# Fitting a minibinder to a NUDIX protein

A lone tyrosine sits in a strand at this site, with a glycine on one side and an arginine on the other. Beside the strand runs a helix rich in charged side chains, with a small nonpolar patch of valine and alanine. The target is a NUDIX domain-containing protein from Actinomycetes, possibly a single domain of it.

Target sequence: MSVDLGRVRVLCVDSQRRVLFFQWRDPVGGALLWEPPGGGIEPGETPREAAVRELAEETGLTGYRMGETGVAVDCDVWWNGRRHVGTETYFVAWFDSPRPRLDLSGLLAYESEWYVDHRWCDWREPVPGESVQPPDVAGVLARLDASGPWAAGVPPTGGAG

Starting minibinder, 92 residues: DLKDFLKDNFSFYDSDLSDDALKVVETLLKKAKGAIKRGRRKTVSENSGNYKYIITNATYDDDGTPESFRLIVEDPDNIVKVFRRKRRRRRR

In silico complex, binder last:
């Protein structure tokens, strides 16, 4: 993958290592896709600034720490009759409570039209048998948080800390 | 005077915002209003005292008085807090 798509995504991790996914219905053909919250980087924003802004706008989530460094993650999805191939920049956001409640009032009008659901998913098996971006959530988490439980595939036990 | 208006009409004091933070919010609301007037983006930010402040989705009534906005604050410990502020009942 070689094209930077100019977008950010946030892996929101709750206190029990669940990861937040949104489900969208494609306007062409009705196919369903699960993705983390995110969106386009505005002129003058760093990727991290865009991640903070997009998370607030789409989810209303609050009281978290966001990682300082993002990682480029391959994106290969069909949407609106087109194939989007390239990279998006991923960040992690850490929450101290289980399944913090979202405020979805900030969704853009056309995004709310395509929105189906959201779910706090187990990081190991986010949405078994369904289309999800990224396909390897654990691998992305391992790159974002090398000291966490993600890299070894070991069940979470609070790490070595 | 805008500071007093914010104190009376938005519940910032219950979230432990300082007078200095309220001055930053005032500045950002003026900046956002000016940017909207010039057809520019509605998201504005400022760093102050090792805090980062972002206002997005600001709206104003017909006389230019702030009506609603989202305030995002990242503190020096990198905790990000999001406040959705809508003008509440007046206390006059």
């Amino acid at each position: 993958m070689s094209v930077d798509l100019g977008r950010v995504r946030v892996l929101c991790v709750d206190s029990q290592r669940r990861v937040l996914f949104f489900q969208w219905r494609d306007p062409v053909g009705g196919a369903l896709l699960w993705e983390p919250p995110g969106g386009g980087i505005e002129p003058g924003e760093t990727p991290r600034e865009a991640a903070v802004r997009e998370l607030a706008e789409e989810t209303g989530l609050t009281g978290y720490r966001m990682g300082e460094t993002g990682v480029a993650v391959d994106c290969d999805v069909w949407w609106n009759g087109r194939r989007h191939v390239g990279t998006e920049t991923y960040f992690v956001a850490w929450f101290d409570s289980p399944r913090p409640r979202l405020d979805l009032s900030g969704l853009l009008a056309y995004e709310s039209e395509w929105y189906v659901d959201h779910r706090w998913c187990d990081w190991r098996e986010p949405v078994p048998g369904e289309s999800v971006q990224p396909p390897d959530v654990a691998g992305v988490l391992a790159r974002l948080d090398a000291s966490g439980p993600w890299a070894a595939g070991v069940p979470p036990t609070g790490g070595a800390g | 005077d805008l500071k007093d208006f914010l104190k009376d009409n938005f519940s910032f004091y219950d979230s432990d915002l300082s007078d200095d933070a309220l001055k930053v919010v005032e500045t950002l609301l003026k900046k956002a209003k000016g940017a909207i007037k010039r057809g520019r983006r509605k998201t504005v930010s400022e760093n102050s005292g090792n805090y980062k402040y972002i206002i997005t989705n600001a709206t104003y009534d017909d006389d230019g008085t702030p009506e609603s906005f989202r305030l995002i604050v990242e503190d020096p410990d990198n905790i990000v807090k999001v406040f959705r502020r809508k003008r509440r009942r007046r206390r006059r």

The binder's fourth strand pairs with the target's Gly63 and Tyr64, while its other strands face the helix. Every structure and outcome here comes from prediction, and none from experiment. Each candidate carries mutations to the binder and is compared with the parent, the best design up to that point.

## Serine 15 to aspartate, lysine 33 to leucine, threonine 43 to serine, glutamate 74 to leucine

Ser15 and Lys33 make no lasting target contact. Thr43 rests against target Arg53, and Glu74 forms a salt bridge with target Arg48.

The candidate is predicted to bind more weakly. Ser43 keeps the Arg53 contact and adds a hydrogen bond to target Glu42, but Leu74 only grazes Arg48. Losing the salt bridge may matter, although contacts also shift elsewhere and no mutation is tested alone.

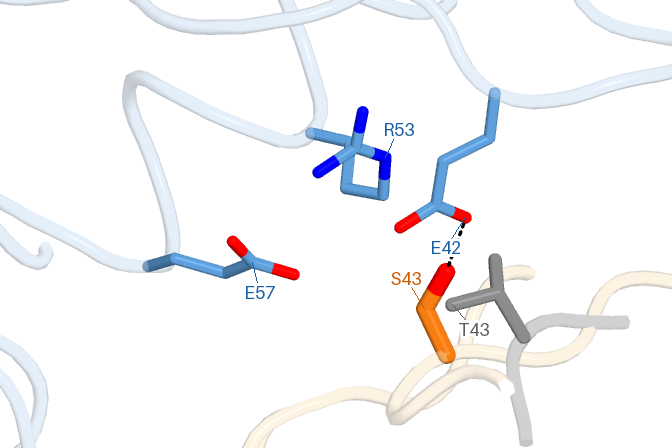
Threonine 43 to serine near target Glu42, Arg53 and Glu57, with the old side chain gray, the new one orange and target residues blue. Throughout, dashed lines are the polar contacts of just the one model drawn; the discussion ignores those that don't recur across predictions.

## Threonine 56 to lysine, isoleucine 79 to tryptophan, arginine 84 to serine

Thr56 hydrogen-bonds to target Glu57, and Ile79 lies against target Gly63 and Arg65. Arg84 makes a salt bridge with target Asp103 and a hydrogen bond to Ser105.

Together, these mutations are predicted to weaken binding sharply. No reliable binding arrangement emerges. Disturbing three separate contact points may be too much, but their effects cannot be separated.

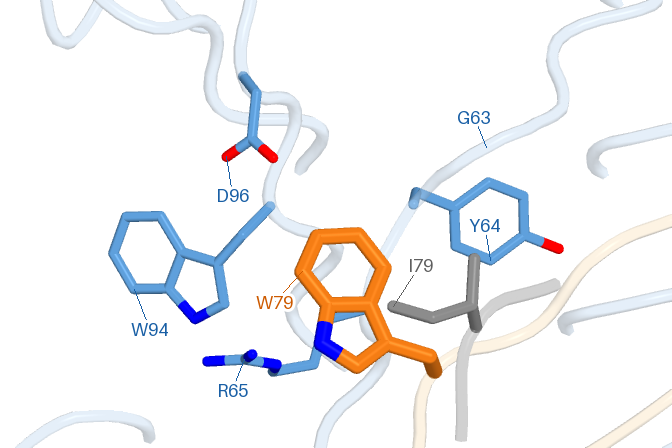
Isoleucine 79 to tryptophan beside target Gly63, Tyr64 and Arg65.

## Threonine 43 to serine, asparagine 47 to arginine, asparagine 78 to glycine

Thr43 leans on target Arg53, while Asn47 has no regular partner on the target. Asn78, in the fourth strand, brushes target Tyr64, Arg65, Met66 and Glu68.

This candidate is expected to be a stronger binder and becomes the parent. Ser43 still meets Arg53, Arg47 makes no lasting contact, and Gly78 only skims the target strand. Glycine might let the strands settle together more easily, but the contacts do not explain the gain.

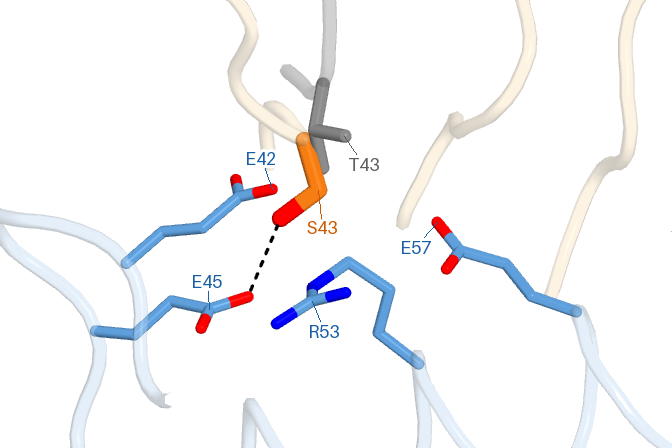
Threonine 43 to serine among target Glu42, Glu45, Arg53 and Glu57.

## Aspartate 77 to tyrosine, isoleucine 79 to valine, lysine 81 to arginine

Asp77 makes a backbone hydrogen bond to target Arg65, which Ile79 also touches. Lys81 grazes target Thr62 and Gly63.

The mutations are predicted to be harmless, with no gain, so the parent stays. Tyr77 keeps the hydrogen bond, Val79 contacts Gly63 and Arg65, and Arg81 remains peripheral. A bond made through the backbone can survive a very different side chain, which probably explains the tolerance at 77.

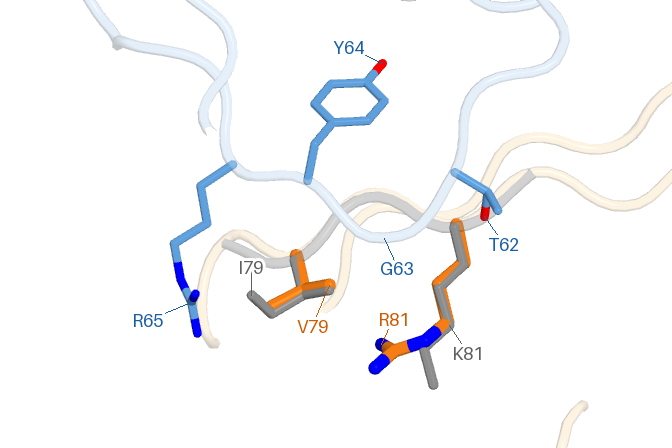
Isoleucine 79 to valine and lysine 81 to arginine along target Thr62, Gly63, Tyr64 and Arg65.

## Isoleucine 79 to phenylalanine

In the parent, Ile79 sits against just one target residue, Arg65.

The mutation is predicted to strengthen binding and is carried forward. Phe79 spreads across target Gly63, Tyr64 and Arg65. Glycine has no side chain and leaves its backbone exposed, so a flat ring can probably cover this stretch better than a branched isoleucine.

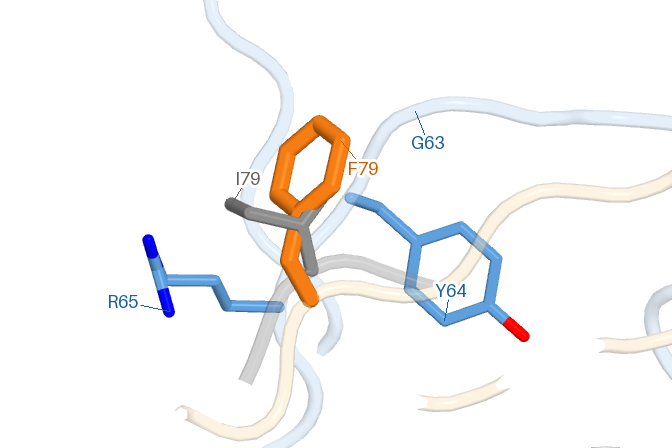
Isoleucine 79 to phenylalanine at target Gly63, Tyr64 and Arg65.

## Lysine 52 to phenylalanine, phenylalanine 79 to tryptophan, valine 82 to serine

Lys52 forms a salt bridge with target Glu49, and Phe79 covers target Gly63 through Arg65. Valine 82 contacts target Ala56, Leu61 and Thr62, with a backbone hydrogen bond to the last.

A weaker binder is expected here. Phe52 touches Glu49 and target Val52 but cannot pair charges, Trp79 loses Gly63, and Ser82 retains only contact with Thr62. The binder also shifts position, and its Thr56 loses the hydrogen bond to target Glu57. Two bulkier rings may be pushing it out of its earlier fit.

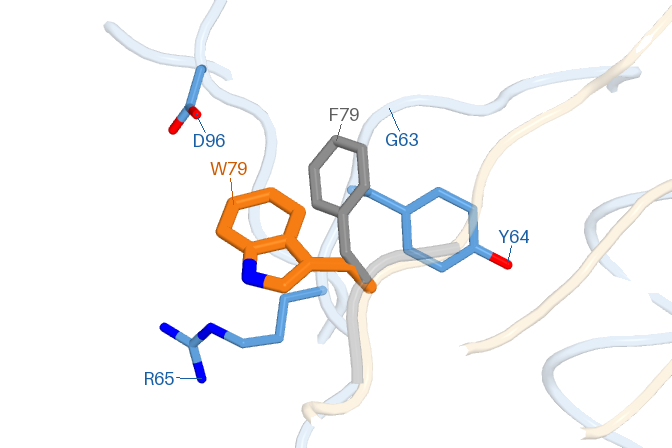
Phenylalanine 79 to tryptophan near target Gly63, Tyr64, Arg65 and Asp96.

## Arginine 40 to leucine, arginine 41 to isoleucine, arginine 70 to tyrosine, glutamate 74 to arginine

Arg40 has no lasting target contact, and Arg41 rests on target Glu42. Arg70 hydrogen-bonds to the backbone of target Ala56, Glu57 and Asp103, and to Ser105, and forms a salt bridge with Asp103. Glu74 pairs with target Arg48 but lies near the similarly charged Glu68.

This candidate is predicted to bind far more weakly. Ile41 hardly reaches the target, Tyr70 merely rests on Ala56, and Arg74 puts a positive charge beside Arg48. The lost polar network and the new repulsion are both plausible causes.

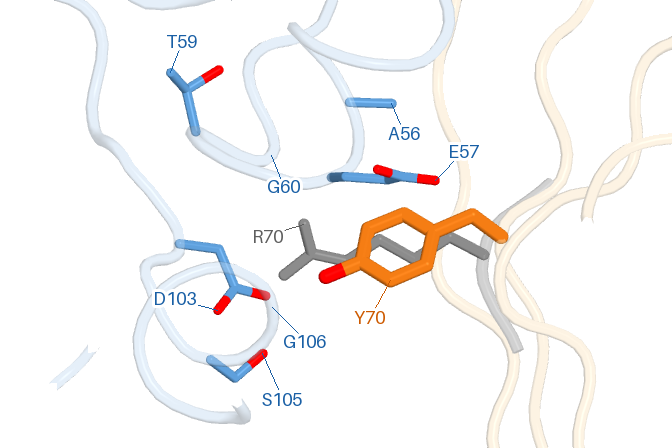
Arginine 70 to tyrosine near target Ala56, Glu57, Asp103 and Ser105.

## Lysine 52 to histidine, glutamate 74 to histidine, valine 80 to tyrosine

Lys52 and Glu74 make salt bridges with target Glu49 and Arg48, respectively. Val80 joins backbone to backbone with target Gly63 and Tyr64, and nestles against the tyrosine.

The combination is predicted to be very harmful, and the binder finds no convincing placement. Mostly neutral histidines are poor substitutes in salt bridges, and a tyrosine at 80 may crowd the strand pairing.

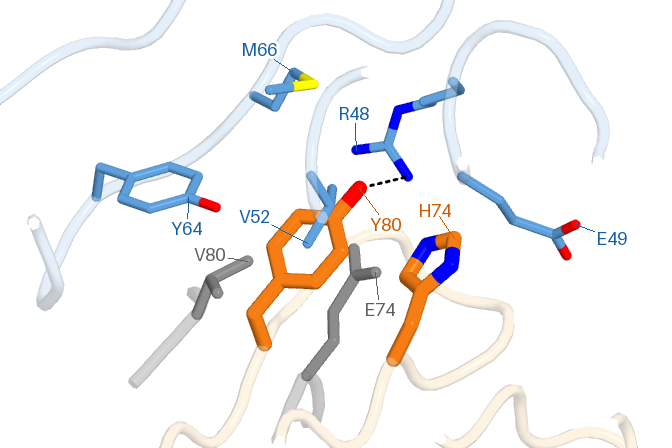
Valine 80 to tyrosine and glutamate 74 to histidine near target Arg48, Glu49, Val52, Tyr64 and Met66.

## Glycine 49 to proline

The binder's Gly49 lies in a loop, without lasting contact with the target.

Proline here is predicted to weaken binding. It makes no steady contact either, so the interface offers no direct explanation. Its rigid backbone may distort the loop leading into the binder's second strand.

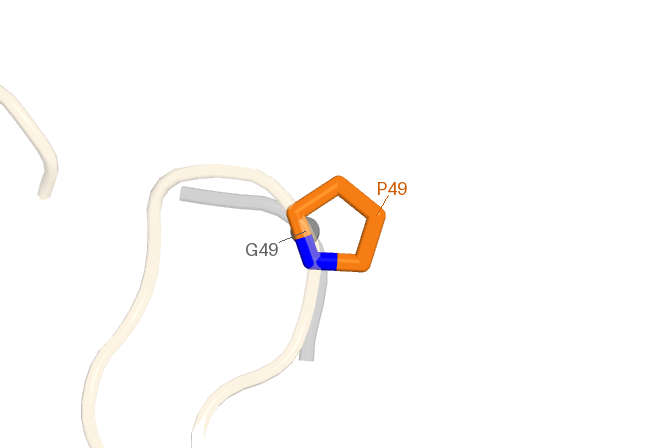
Glycine 49 to proline, with no target residue close enough to draw.

## Arginine 41 to lysine, arginine 47 to leucine, lysine 81 to arginine

Arg41 lies against target Glu42, Arg47 has no regular target partner, and Lys81 brushes target Thr62 and Gly63.

The candidate is predicted to bind about as tightly as the parent, which is retained. Lys41 forms a salt bridge with Glu42, while Leu47 and Arg81 add no firm contacts. The swaps at 41 and 81 preserve positive charge, which probably keeps their effect small.

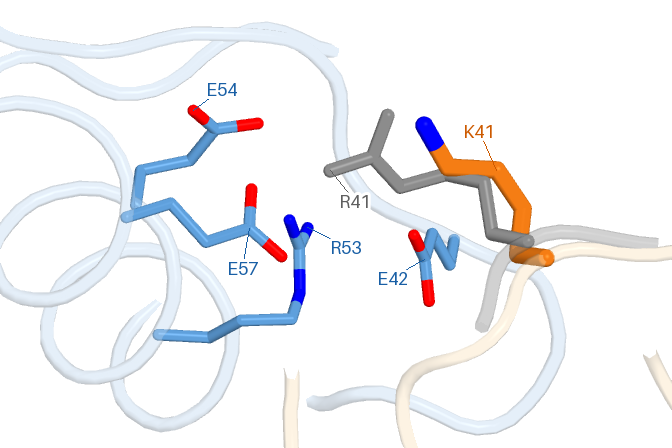
Arginine 41 to lysine near target Glu42, Arg53, Glu54 and Glu57.

## Arginine 70 to proline

From the third strand, Arg70 reaches the target backbone at Ala56 and Glu57, as well as Asp103 and Ser105 in a target loop.

The result is expected to be a weaker binder. Pro70 holds none of those contacts. The arginine's hydrogen bonds and salt bridge likely contribute, though proline, which lacks a backbone NH, could also disrupt the binder's own sheet.

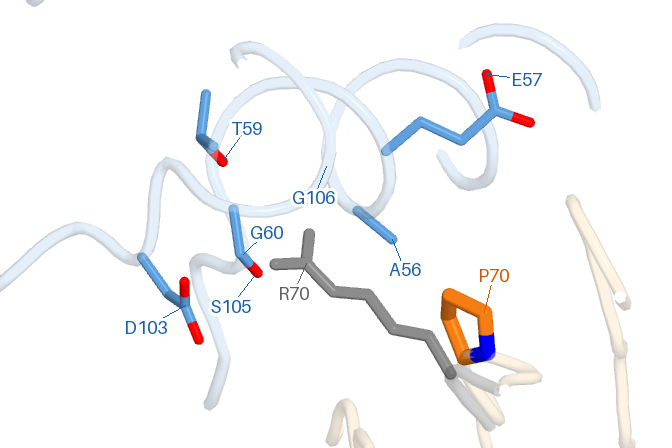
Arginine 70 to proline near target Ala56, Glu57, Asp103 and Ser105.

## Glutamate 74 to threonine, aspartate 77 to glutamate, glycine 78 to asparagine, lysine 81 to leucine

Glu74 pairs with target Arg48, and Asp77 makes its backbone hydrogen bond to target Arg65. Gly78 and Lys81 lightly touch the target strand.

Binding is predicted to weaken greatly, and no dependable complex is modelled. The candidate removes a salt bridge and restores the original asparagine at 78. Either could contribute, but the cause remains unresolved.

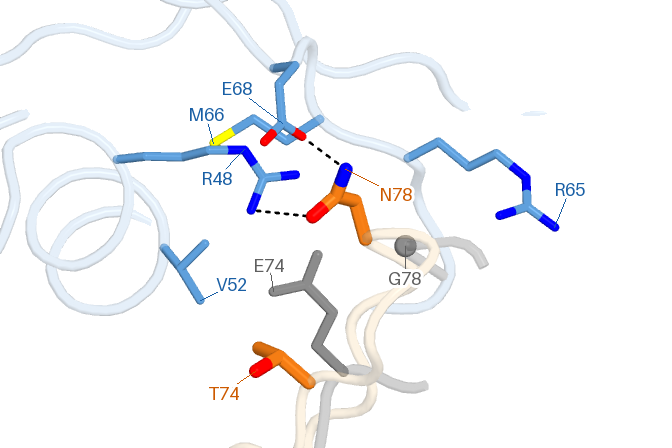
Glycine 78 to asparagine and glutamate 74 to threonine near target Arg48, Arg65, Met66 and Glu68.

## Valine 25 to alanine, glycine 34 to glutamate, glutamate 74 to leucine, valine 82 to serine

Val25 and Gly34 sit in a binder helix with no lasting target contacts. Glu74 lies between attraction to target Arg48 and repulsion from Glu68, while Val82 touches target Ala56, Leu61 and Thr62.

This candidate is predicted to bind more tightly and becomes the parent. Leu74 only grazes the target, and Ser82 keeps the backbone hydrogen bond to Thr62. Elsewhere, Gly78 gains a backbone hydrogen bond with target Met66, Val80 reaches target Val52, and Arg70 settles against Ala56.

Relief of the repulsion and better strand pairing may outweigh the lost salt bridge. Leu74 and Ser82 each appeared in a candidate predicted to be weaker, so neither can be credited alone.

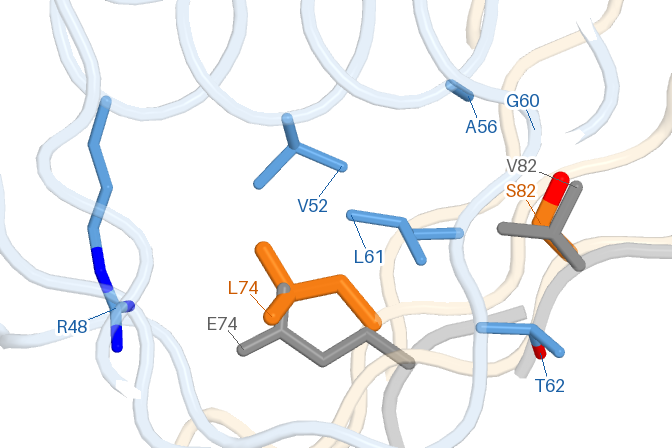
Valine 82 to serine and glutamate 74 to leucine near target Arg48, Val52, Ala56, Leu61 and Thr62.

## Phenylalanine 79 to aspartate

Phe79 now lies over target Gly63 and Tyr64.

This single mutation is predicted to be severely harmful. Asp79 makes only glancing contact with Tyr64 and Arg65, and the binder's Arg70 loses its hydrogen bond to target Ala56. Despite the nearby positive charge of Arg65, this spot appears to need nonpolar cover that a short acid cannot give.

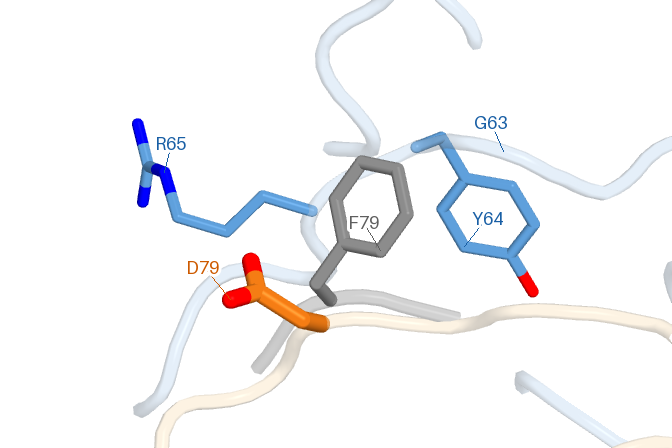
Phenylalanine 79 to aspartate beside target Gly63, Tyr64 and Arg65.

## Alanine 21 to leucine, lysine 30 to serine, threonine 59 to serine

Ala21 and Lys30 belong to a binder helix and Thr59 to a loop, all without steady target contact.

These mutations are predicted to be harmless but no help, and the parent stays. The new residues also remain off the interface, which likely explains the result, although two contacts elsewhere slip.

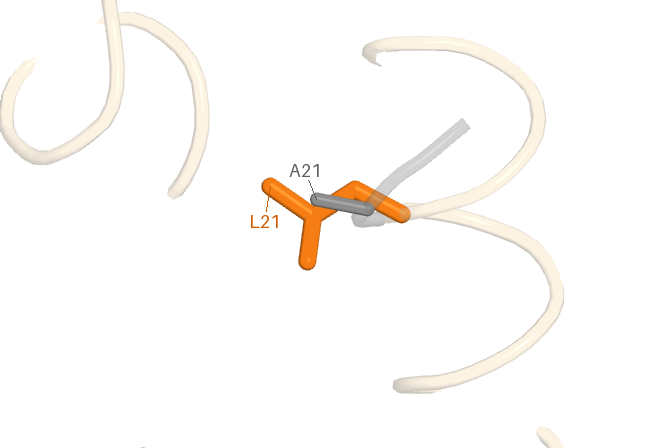
Alanine 21 to leucine, with no target residue near enough to show.

## What this target wants from a binder

The best design is the candidate that introduced Ala25, Glu34, Leu74 and Ser82, and it inherits Ser43, Arg47, Gly78 and Phe79. It is predicted to bind far more tightly than the start, with a confidently modelled interface.

Final sequence: DLKDFLKDNFSFYDSDLSDDALKVAETLLKKAKEAIKRGRRKSVSERSGNYKYIITNATYDDDGTPESFRLIVLDPDGFVKSFRRKRRRRRR

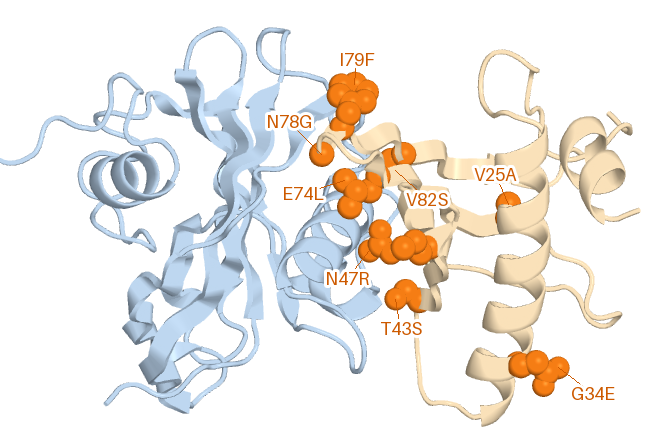
The final complex, with the target pale blue, the binder pale orange and side chains that differ from the start as orange spheres.

The predictions favor a binder strand that runs along target Thr62 to Met66, held by backbone hydrogen bonds from Gly78, Val80 and Ser82. The clearest preference is for phenylalanine at 79, covering target Gly63 and Tyr64. Compact nonpolar residues complete the core, with Val80 against target Val52 and Tyr64, and Ile72 against Ala56.

Around that core, the favored design uses polar side chains. Ser43 bonds to target Glu42, Lys52 to Glu49, Thr56 to Glu57, Arg70 to Asp103 and the Ala56 backbone, and Arg84 to Ser105. Most of these were never changed alone, so their individual worth is uncertain. The starting salt bridge to target Arg48 appears dispensable in the final setting.

The predictions argue against aspartate at 79 and proline at 49 or 70. More tentatively, since these came with other mutations, they disfavor tryptophan at 79, tyrosine at 70 or 80, loss of the positive charge at 52, and arginine at 74 facing the target's Arg48.